The target is an FDX-ACB domain-containing protein from Devosia.

Target sequence: MRDYVDTLSEELIARYKLHLETFMVDLWSSAGMIEFRVGFALRSEHKLHGFTLKVGAEEAITPAERRAVIDAVFLEIEDQLDEAISSNLLELN

Starting nanobody, numbered sequentially along the chain: QVQLQESGGGLVQAGGSLRLSCAVSGITSSRYLIYWYRQAPGKQRELVAIINSYGSTTYADSAKGRFTISRDNTKNTVYLQMDNLKPEDTAVYYCNAYRRRQRYWGQGTQVTVSS

Structure prediction before any mutation:
Amino acid sequence: MRDYVDTLSEELIARYKLHLETFMVDLWSSAGMIEFRVGFALRSEHKLHGFTLKVGAEEAITPAERRAVIDAVFLEIEDQLDEAISSNLLELN
Amino acid sequence: QVQLQESGGGLVQAGGSLRLSCAVSGITSSRYLIYWYRQAPGKQRELVAIINSYGSTTYADSAKGRFTISRDNTKNTVYLQMDNLKPEDTAVYYCNAYRRRQRYWGQGTQVTVSS
Repeated sequence: MRDYVDTLSEELIARYKLHLETFMVDLWSSAGMIEFRVGFALRSEHKLHGFTLKVGAEEAITPAERRAVIDAVFLEIEDQLDEAISSNLLELN
Repeated sequence: QVQLQESGGGLVQAGGSLRLSCAVSGITSSRYLIYWYRQAPGKQRELVAIINSYGSTTYADSAKGRFTISRDNTKNTVYLQMDNLKPEDTAVYYCNAYRRRQRYWGQGTQVTVSS
């Protein structure tokens, strides 16, 4: 799981390099759950954005299922990034 | 409103090929994931293949080397090419789209592989 998260993180940082100051994803397994904790900060503001996603471990038993969960998490991350960037641009105007 | 429609299923002899299509409507961007699942009678639904919003693909072990998932964003359609089909591939195949914490399911298309 960690290797694929690192791969997608590097690609995301490259895609958002003009906007991102900080980006991190941490994950844990506990109590039959996989937890993703996401944090990012934009260069244009001094606000840390963060959210948590939890997935039942039974949804990520196979390697393909584990990649699927990570793909879904990163789709959500990009939606959050786009929303934060859009909100920041509207405030400047 | 998001809608998915599968097509391309049918009866085929072992060793044959089929191409499934999943037409996606109600989403105006390419920012969604497409999953292909299958479910045989009396069995749990299993993941077959995924294509992410950038075109990167992932396959279950049962599909590797025989199935190819692809997407055409100009048509908002995702395909599953299935080659060298076996009787154990007989199932209802479902496409599923994931976007913004919502999942959307198609109705399924039957694939039957005779020996």

All structures and binding effects described here are computed predictions, not laboratory measurements.

Step 1. In the binder's CDR1 loop, Arg31 rests against the target's Leu75 and forms salt bridges with its Glu78, Asp79 and Asp82. How does Arg31His compare with the starting design, the current reference?

Prediction: It underperforms in silico, and its placement on the target is uncertain. Histidine, shorter and mostly neutral, probably cannot engage the acidic cluster as arginine does.

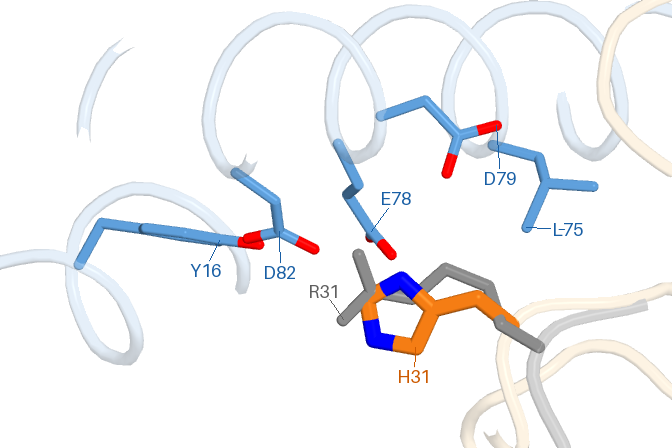
Arg31His, with the old side chain gray, the new one orange, and target residues including Glu78, Asp79 and Asp82 blue. Dashes in these pictures mark polar contacts in a single prediction; the text counts only contacts that most of the models share.

Step 2. The binder's Gly55, in CDR2, makes no lasting target contact. What does Gly55Asp do?

Prediction: The variant performs about level with the reference, which is retained. Asp55 makes no lasting contact either, but binder Asn52 gains hydrogen bonds to target Tyr4 and Asp71, and the binder's Ser53 backbone gains one to target Arg15. Losses may offset these: binder Arg31 releases target Leu75 and Asp79, and binder Tyr54 loses its hydrogen bond to target Arg15.

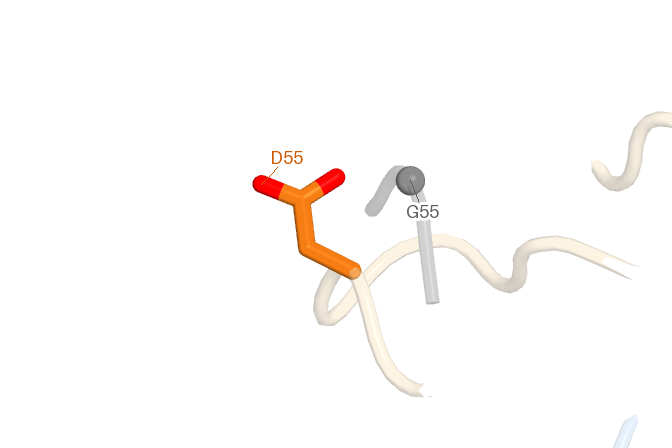
Gly55Asp, with no target residue near enough to draw.

Step 3. The binder's Tyr35, in CDR1, lies against target Ala68. How does Tyr35Arg fare?

Prediction: In silico it underperforms the reference. No reliable binding mode emerges, perhaps because alanine's methyl group offers nothing to compensate a partly buried charge.

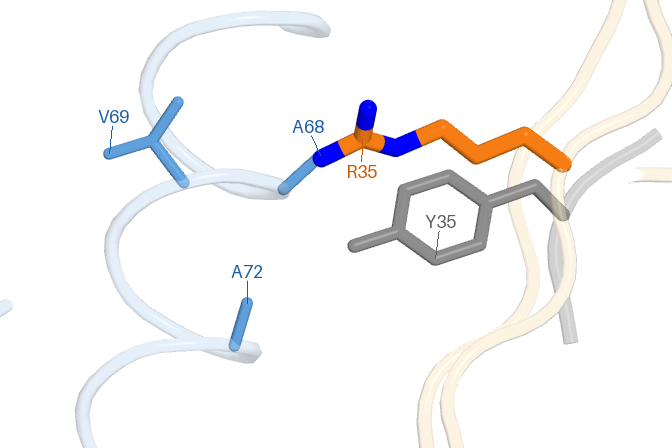
Tyr35Arg beside target Ala68, Val69 and Ala72.

Step 4. The binder's Tyr32 (CDR1) grazes target Leu75, while its Tyr98 (CDR3) covers target Ala72 and Leu75. What follows from Tyr32His with Tyr98Arg?

Prediction: The pair underperforms by a wide margin, leaving the modelled complex ill defined. A charge on that nonpolar patch is a plausible cause, though the two effects cannot be separated.

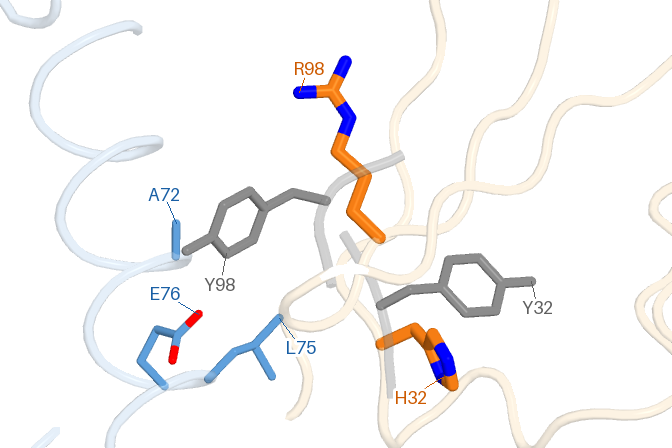
Tyr98Arg and Tyr32His with target Ala72, Leu75 and Glu76.

Step 5. In CDR1, binder Leu33 nestles against Asp71, Ala72 and Leu75 on a target helix. What is the effect of Leu33Phe?

Prediction: This substitution greatly underperforms in silico, with no dependable placement. Both residues are hydrophobic, so the likely problem is fitting a larger, rigid ring against the helix.

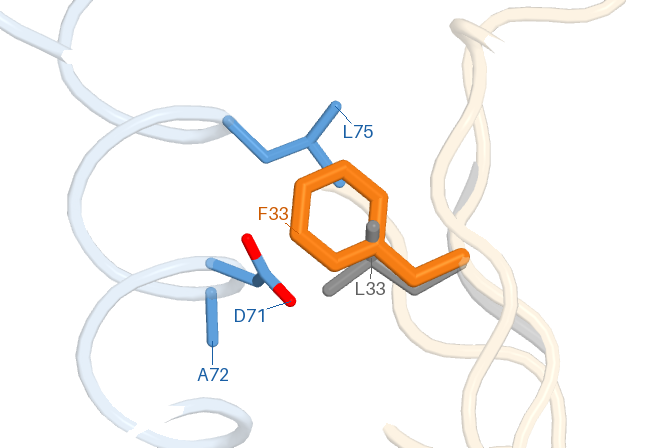
Leu33Phe laid onto the earlier design's pose, beside target Asp71, Ala72 and Leu75.

Step 6. Binder Tyr35 meets target Ala68, and binder Tyr98 meets target Ala72 and Leu75. How do Tyr35Lys and Tyr98His perform together?

Prediction: They underperform the reference, and their contacts cannot be assigned with confidence. Lysine may share arginine's difficulty at position 35, and histidine offers less nonpolar surface than tyrosine; either could matter.

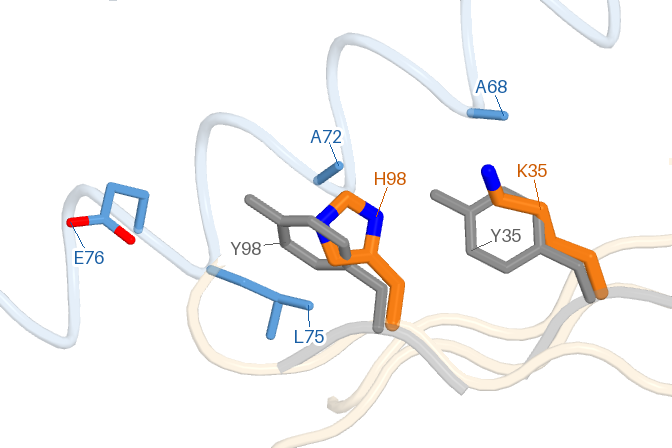
Tyr98His and Tyr35Lys with target Ala68, Ala72, Leu75 and Glu76.

Step 7. Binder Arg31 touches both the target's Leu75 and its acidic cluster. What happens with Arg31Leu?

Prediction: The variant underperforms heavily in silico and finds no clear orientation. Leucine could in principle keep a nonpolar contact, which suggests that the salt bridges are arginine's more valuable contribution.

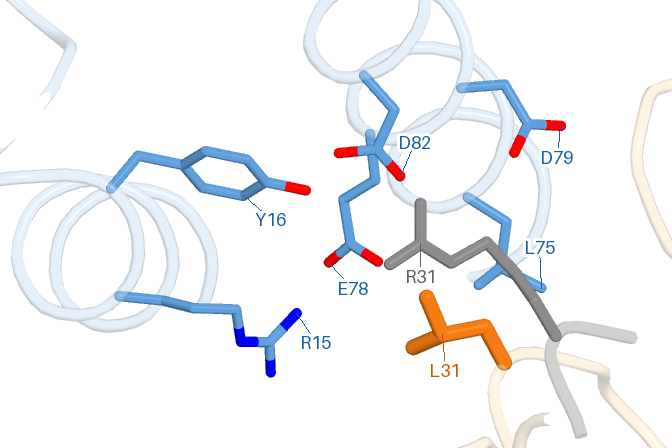
Arg31Leu among target residues including Leu75, Glu78, Asp79 and Asp82.

Step 8. Binder Arg31 pairs with the acidic cluster, and binder Arg101, in CDR3, leans on target Glu76 in a salt bridge. What comes of Arg31Tyr plus Arg101Asn?

Prediction: The reference far outperforms this variant, whose binding geometry is unresolved. Removing two positive charges opposite an acidic surface probably hurts, though each one's share is unknown.

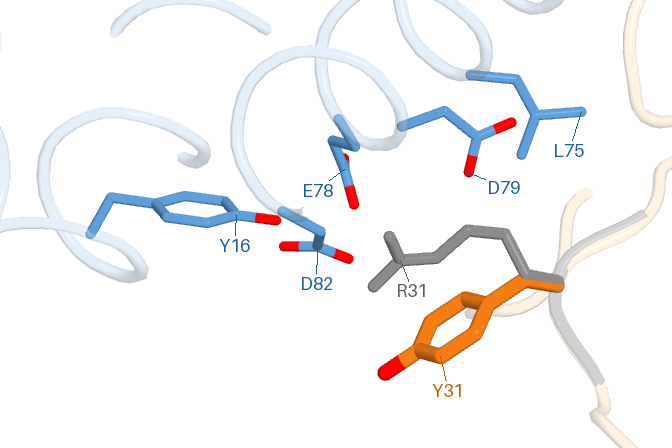
Arg31Tyr laid onto the earlier design's pose, near target Glu78, Asp79 and Asp82.

Step 9. The binder's Ile34, in CDR1, has no persistent target contact. How does Ile34Val compare?

Prediction: It outperforms in silico and becomes the reference. Val34 likewise stays off the target, while binder Asn52 now rests on target Asp71 and binder Arg101 loses its packing against target Glu76. These contacts do not clearly explain the gain; a smaller inward-facing side chain may let the loops settle differently.

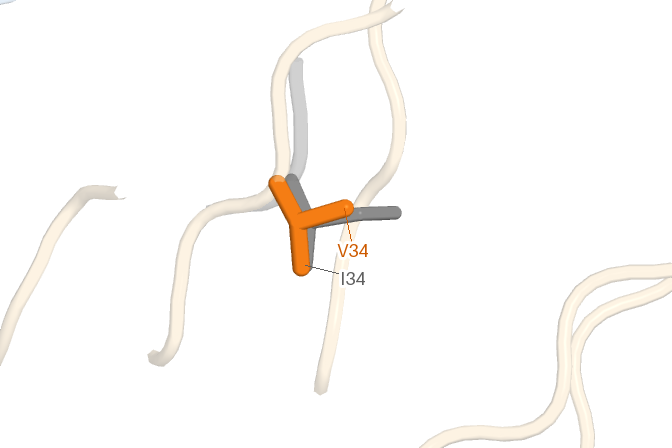
Ile34Val, with no target residue close enough to show.

Step 10. In this reference, binder Arg31 lies along target Leu75 and Glu78, hydrogen-bonds to the latter's backbone and keeps its salt bridges. What does Arg31Tyr do alone?

Prediction: It underperforms severely, with no trustworthy modelled arrangement. This substitution therefore suffices for a large predicted loss without Arg101Asn, presumably because a neutral ring cannot replace the ion pairs.

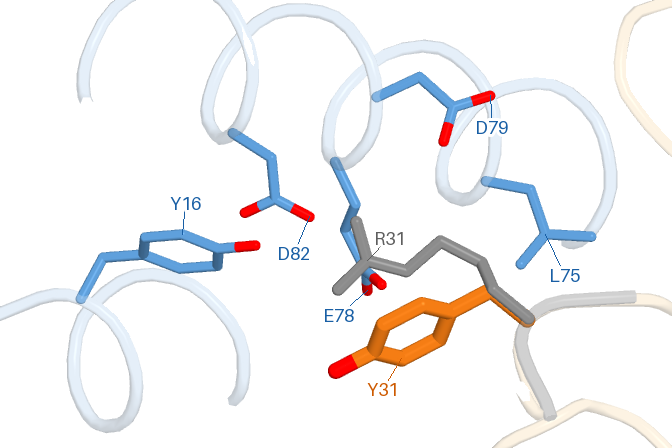
Arg31Tyr with target Tyr16, Leu75, Glu78, Asp79 and Asp82.

Step 11. The binder's Tyr54, in CDR2, presses against target Arg15 and Glu78 and hydrogen-bonds to both. How does Tyr54Gln fare?

Prediction: Glutamine underperforms in silico, and the binder's position becomes uncertain. An amide can still form hydrogen bonds, so the ring's broad surface and reach are probably what is missed.

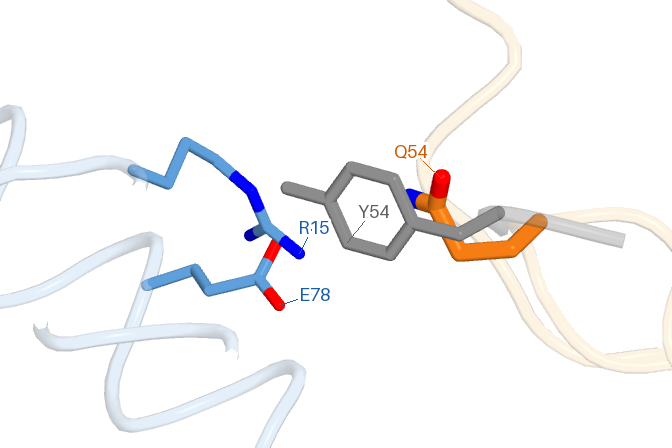
Tyr54Gln beside target Arg15 and Glu78.

Step 12. With binder Arg31 bridging target Glu78, Asp79 and Asp82, what results from Arg31Asn?

Prediction: The design underperforms by a large margin and cannot be placed reliably. Polarity alone seems insufficient, as asparagine has neither arginine's length nor its charge.

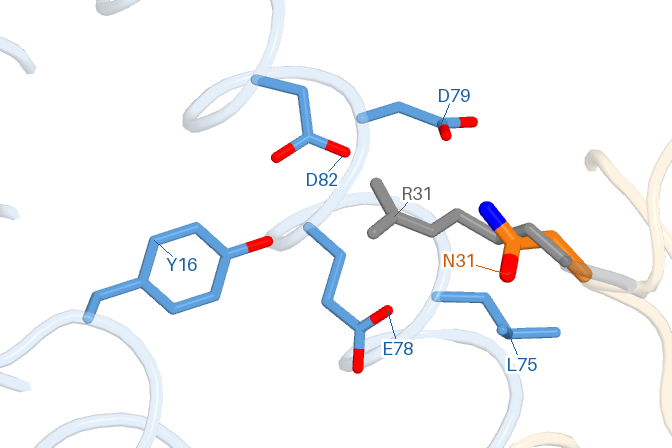
Arg31Asn near target residues including Glu78, Asp79 and Asp82.

Step 13. Binder Ser30, in CDR1, has no regular target partner, whereas binder Tyr54 engages target Arg15 and Glu78. What do Ser30Arg and Tyr54Glu do together?

Prediction: In silico they greatly underperform, without a settled binding mode. Glutamate removes the ring and may repel target Glu78, but the added arginine could also contribute.

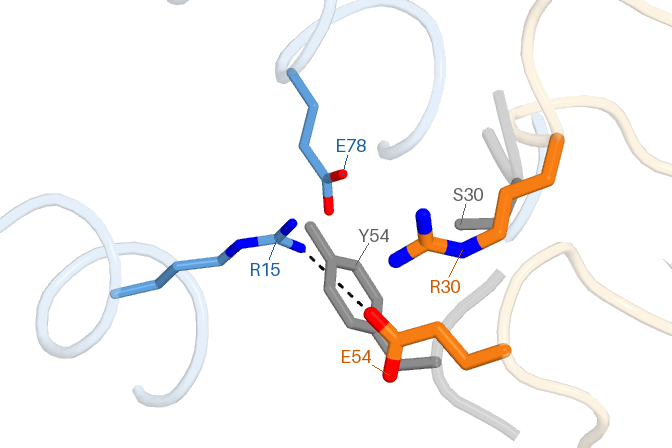
Tyr54Glu and Ser30Arg with target Arg15 and Glu78.

Step 14. Binder Tyr98 covers target Ala72 and Leu75. What is the effect of Tyr98Gly?

Prediction: The reference outperforms it by far, and the variant's contacts are indeterminate. Removing the side chain probably uncovers the nonpolar patch and may also loosen CDR3.

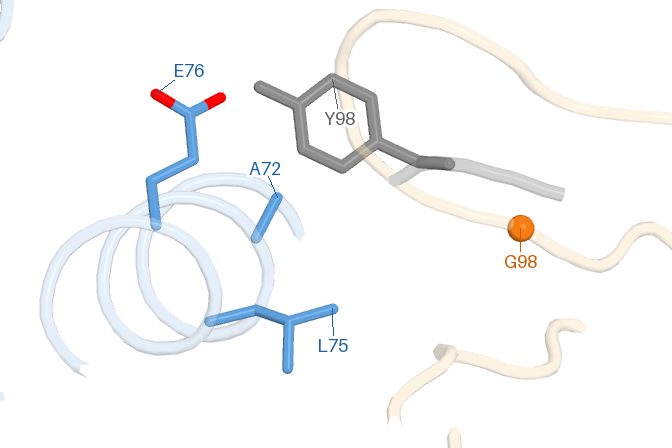
Tyr98Gly beside target Ala72, Leu75 and Glu76.

Step 15. The binder's Arg99, in CDR3, only brushes target Leu75 and Asp79. How does Arg99Val compare?

Prediction: It underperforms in silico and yields no convincing placement. Such light contacts explain little, though longer-range attraction to the acidic surface or a change in loop shape may be involved.

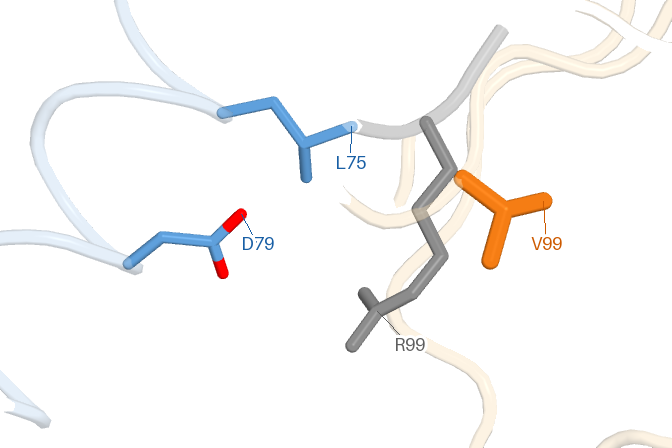
Arg99Val with target Leu75 and Asp79.

Step 16. Binder Ile50, in CDR2, sits against target Ala68, and binder Arg101 now just skims target Leu53 and Glu76. What follows from Ile50Tyr with Arg101Leu?

Prediction: The combination underperforms in silico. Tyr50 contacts target Arg67, Ala68 and Asp71, hydrogen-bonding to the last, and Leu101 grazes target Leu53 and Ala72. Binder Arg103 gains a salt bridge to target Glu59. However, packing is lost between binder Thr58 and target Arg67, and between binder Tyr98 and target Leu75. Those losses may outweigh the gains, although neither substitution can be singled out.

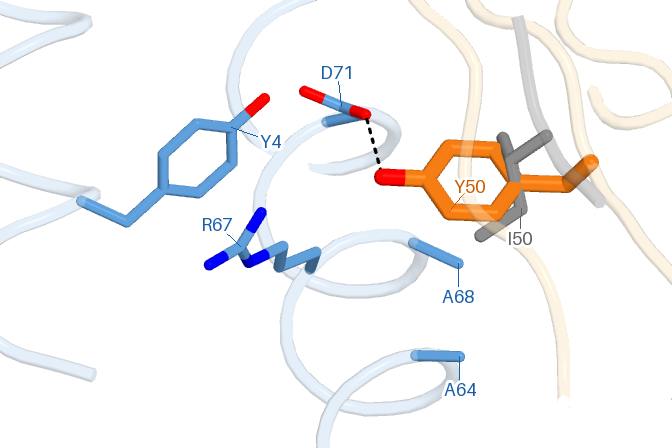
Ile50Tyr among target residues including Arg67, Ala68 and Asp71.

Step 17. Binder Tyr54 spans target Arg15 and Glu78. What does Tyr54Glu do by itself?

Prediction: It underperforms sharply even without Ser30Arg, and the modelled complex is unreliable. The loss exceeds that with similarly sized glutamine, suggesting that repulsion from target Glu78 outweighs any attraction to target Arg15.

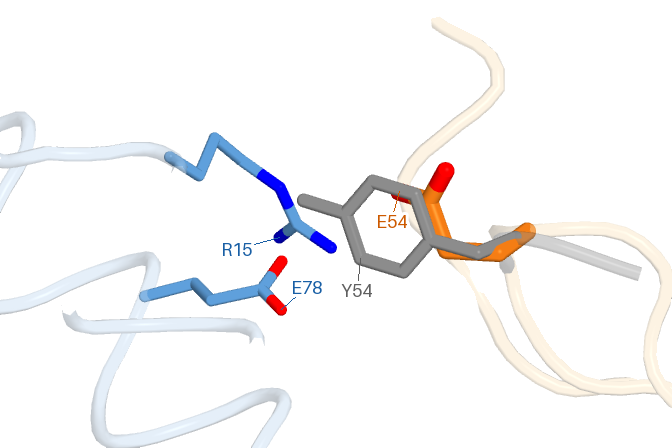
Tyr54Glu beside target Arg15 and Glu78.

Step 18. Binder Tyr35 rests on target Ala68. How does Tyr35Leu fare?

Prediction: Leucine outperforms in silico and joins Ile34Val in the reference. It touches target Ala68 only lightly, so added contact is not the explanation. A compact nonpolar residue may simply fit more easily, consistent with the poorer showing of variants charged at this position.

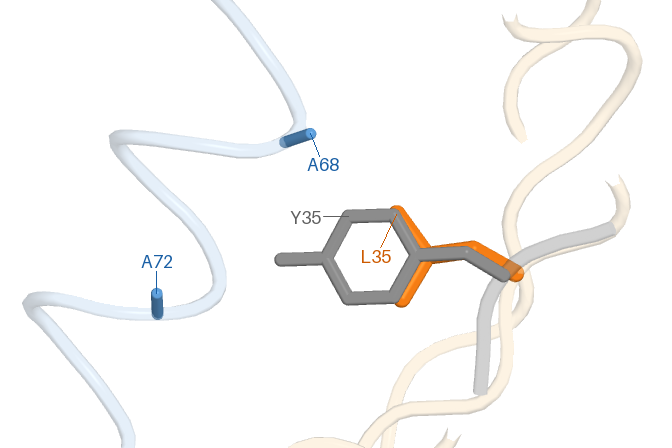
Tyr35Leu with target Ala68 and Ala72.

Step 19. In CDR2, binder Gly55 has no stable target contact and binder Tyr59 just reaches target Ala64. What comes of Gly55Asp with Tyr59Thr?

Prediction: The pair outperforms in silico, and both are kept. Neither new residue holds a target contact. As in step 2, hydrogen bonds form from binder Asn52 to target Tyr4 and from the binder's Ser53 backbone to target Arg15. Meanwhile, binder Arg31 approaches the like-charged target Arg15, and binder Tyr98 loses a hydrogen bond to target Glu76. CDR2 may be better seated, but the reference has changed since Gly55Asp was tried alone, so neither substitution can claim the gain.

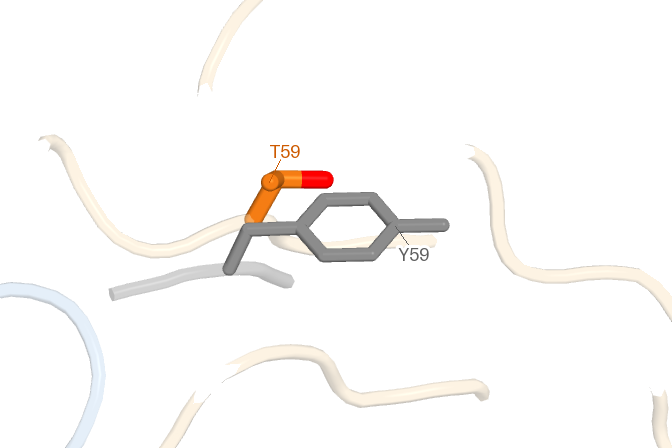
Tyr59Thr, with no target residue within drawing distance.

The best design overall carries Ile34Val, Tyr35Leu, Gly55Asp and Tyr59Thr. It far outperforms the start in silico, and its interface is predicted with moderate confidence.

Final sequence: QVQLQESGGGLVQAGGSLRLSCAVSGITSSRYLVLWYRQAPGKQRELVAIINSYDSTTTADSAKGRFTISRDNTKNTVYLQMDNLKPEDTAVYYCNAYRRRQRYWGQGTQVTVSS

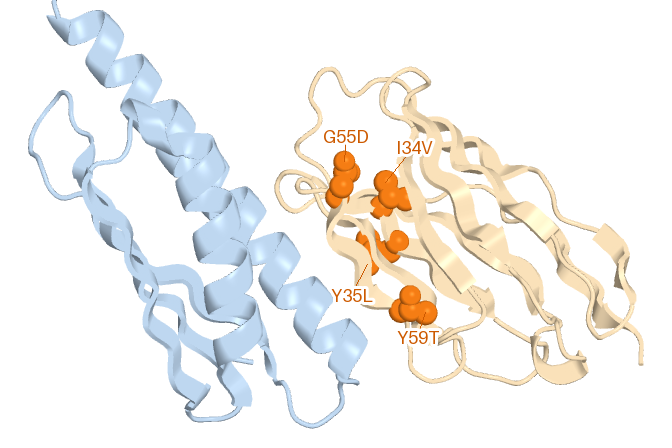
The final complex, with the target pale blue, the binder pale orange and side chains that differ from the start as orange spheres.

The predictions favor a binder that matches both the acidic and the nonpolar parts of the target's helical surface. Binder position 31 calls for a long, positive side chain: in the final model, arginine forms salt bridges with target Glu78 and Asp82 and a hydrogen bond with target Tyr16. Binder Arg101 adds a salt bridge to target Glu76, and binder Arg99 also appears worth keeping. Position 54 favors tyrosine, which lies against target Leu8, Glu11, Leu12, Arg15 and Glu78 and hydrogen-bonds to the last.

Over target Ala72 and Leu75, the favored binder residues are a medium-sized aliphatic Leu33 and an aromatic Tyr98. The binder's Leu47, Ile50 and Thr58 extend the packing toward target Ala64 and Ala68, while its small polar Asn52 and Ser53 supply hydrogen bonds to target Tyr4, Asp71 and Arg15.

In the binder, the predictions argue against neutral residues at 31, extra bulk at 33, positive charge at 35, and replacing the tyrosine at 54 or 98, with an acid at 54 especially costly. The predicted gains come from keeping the main contacts and adjusting their surroundings, with smaller nonpolar residues at 34 and 35 and the paired substitutions at 55 and 59.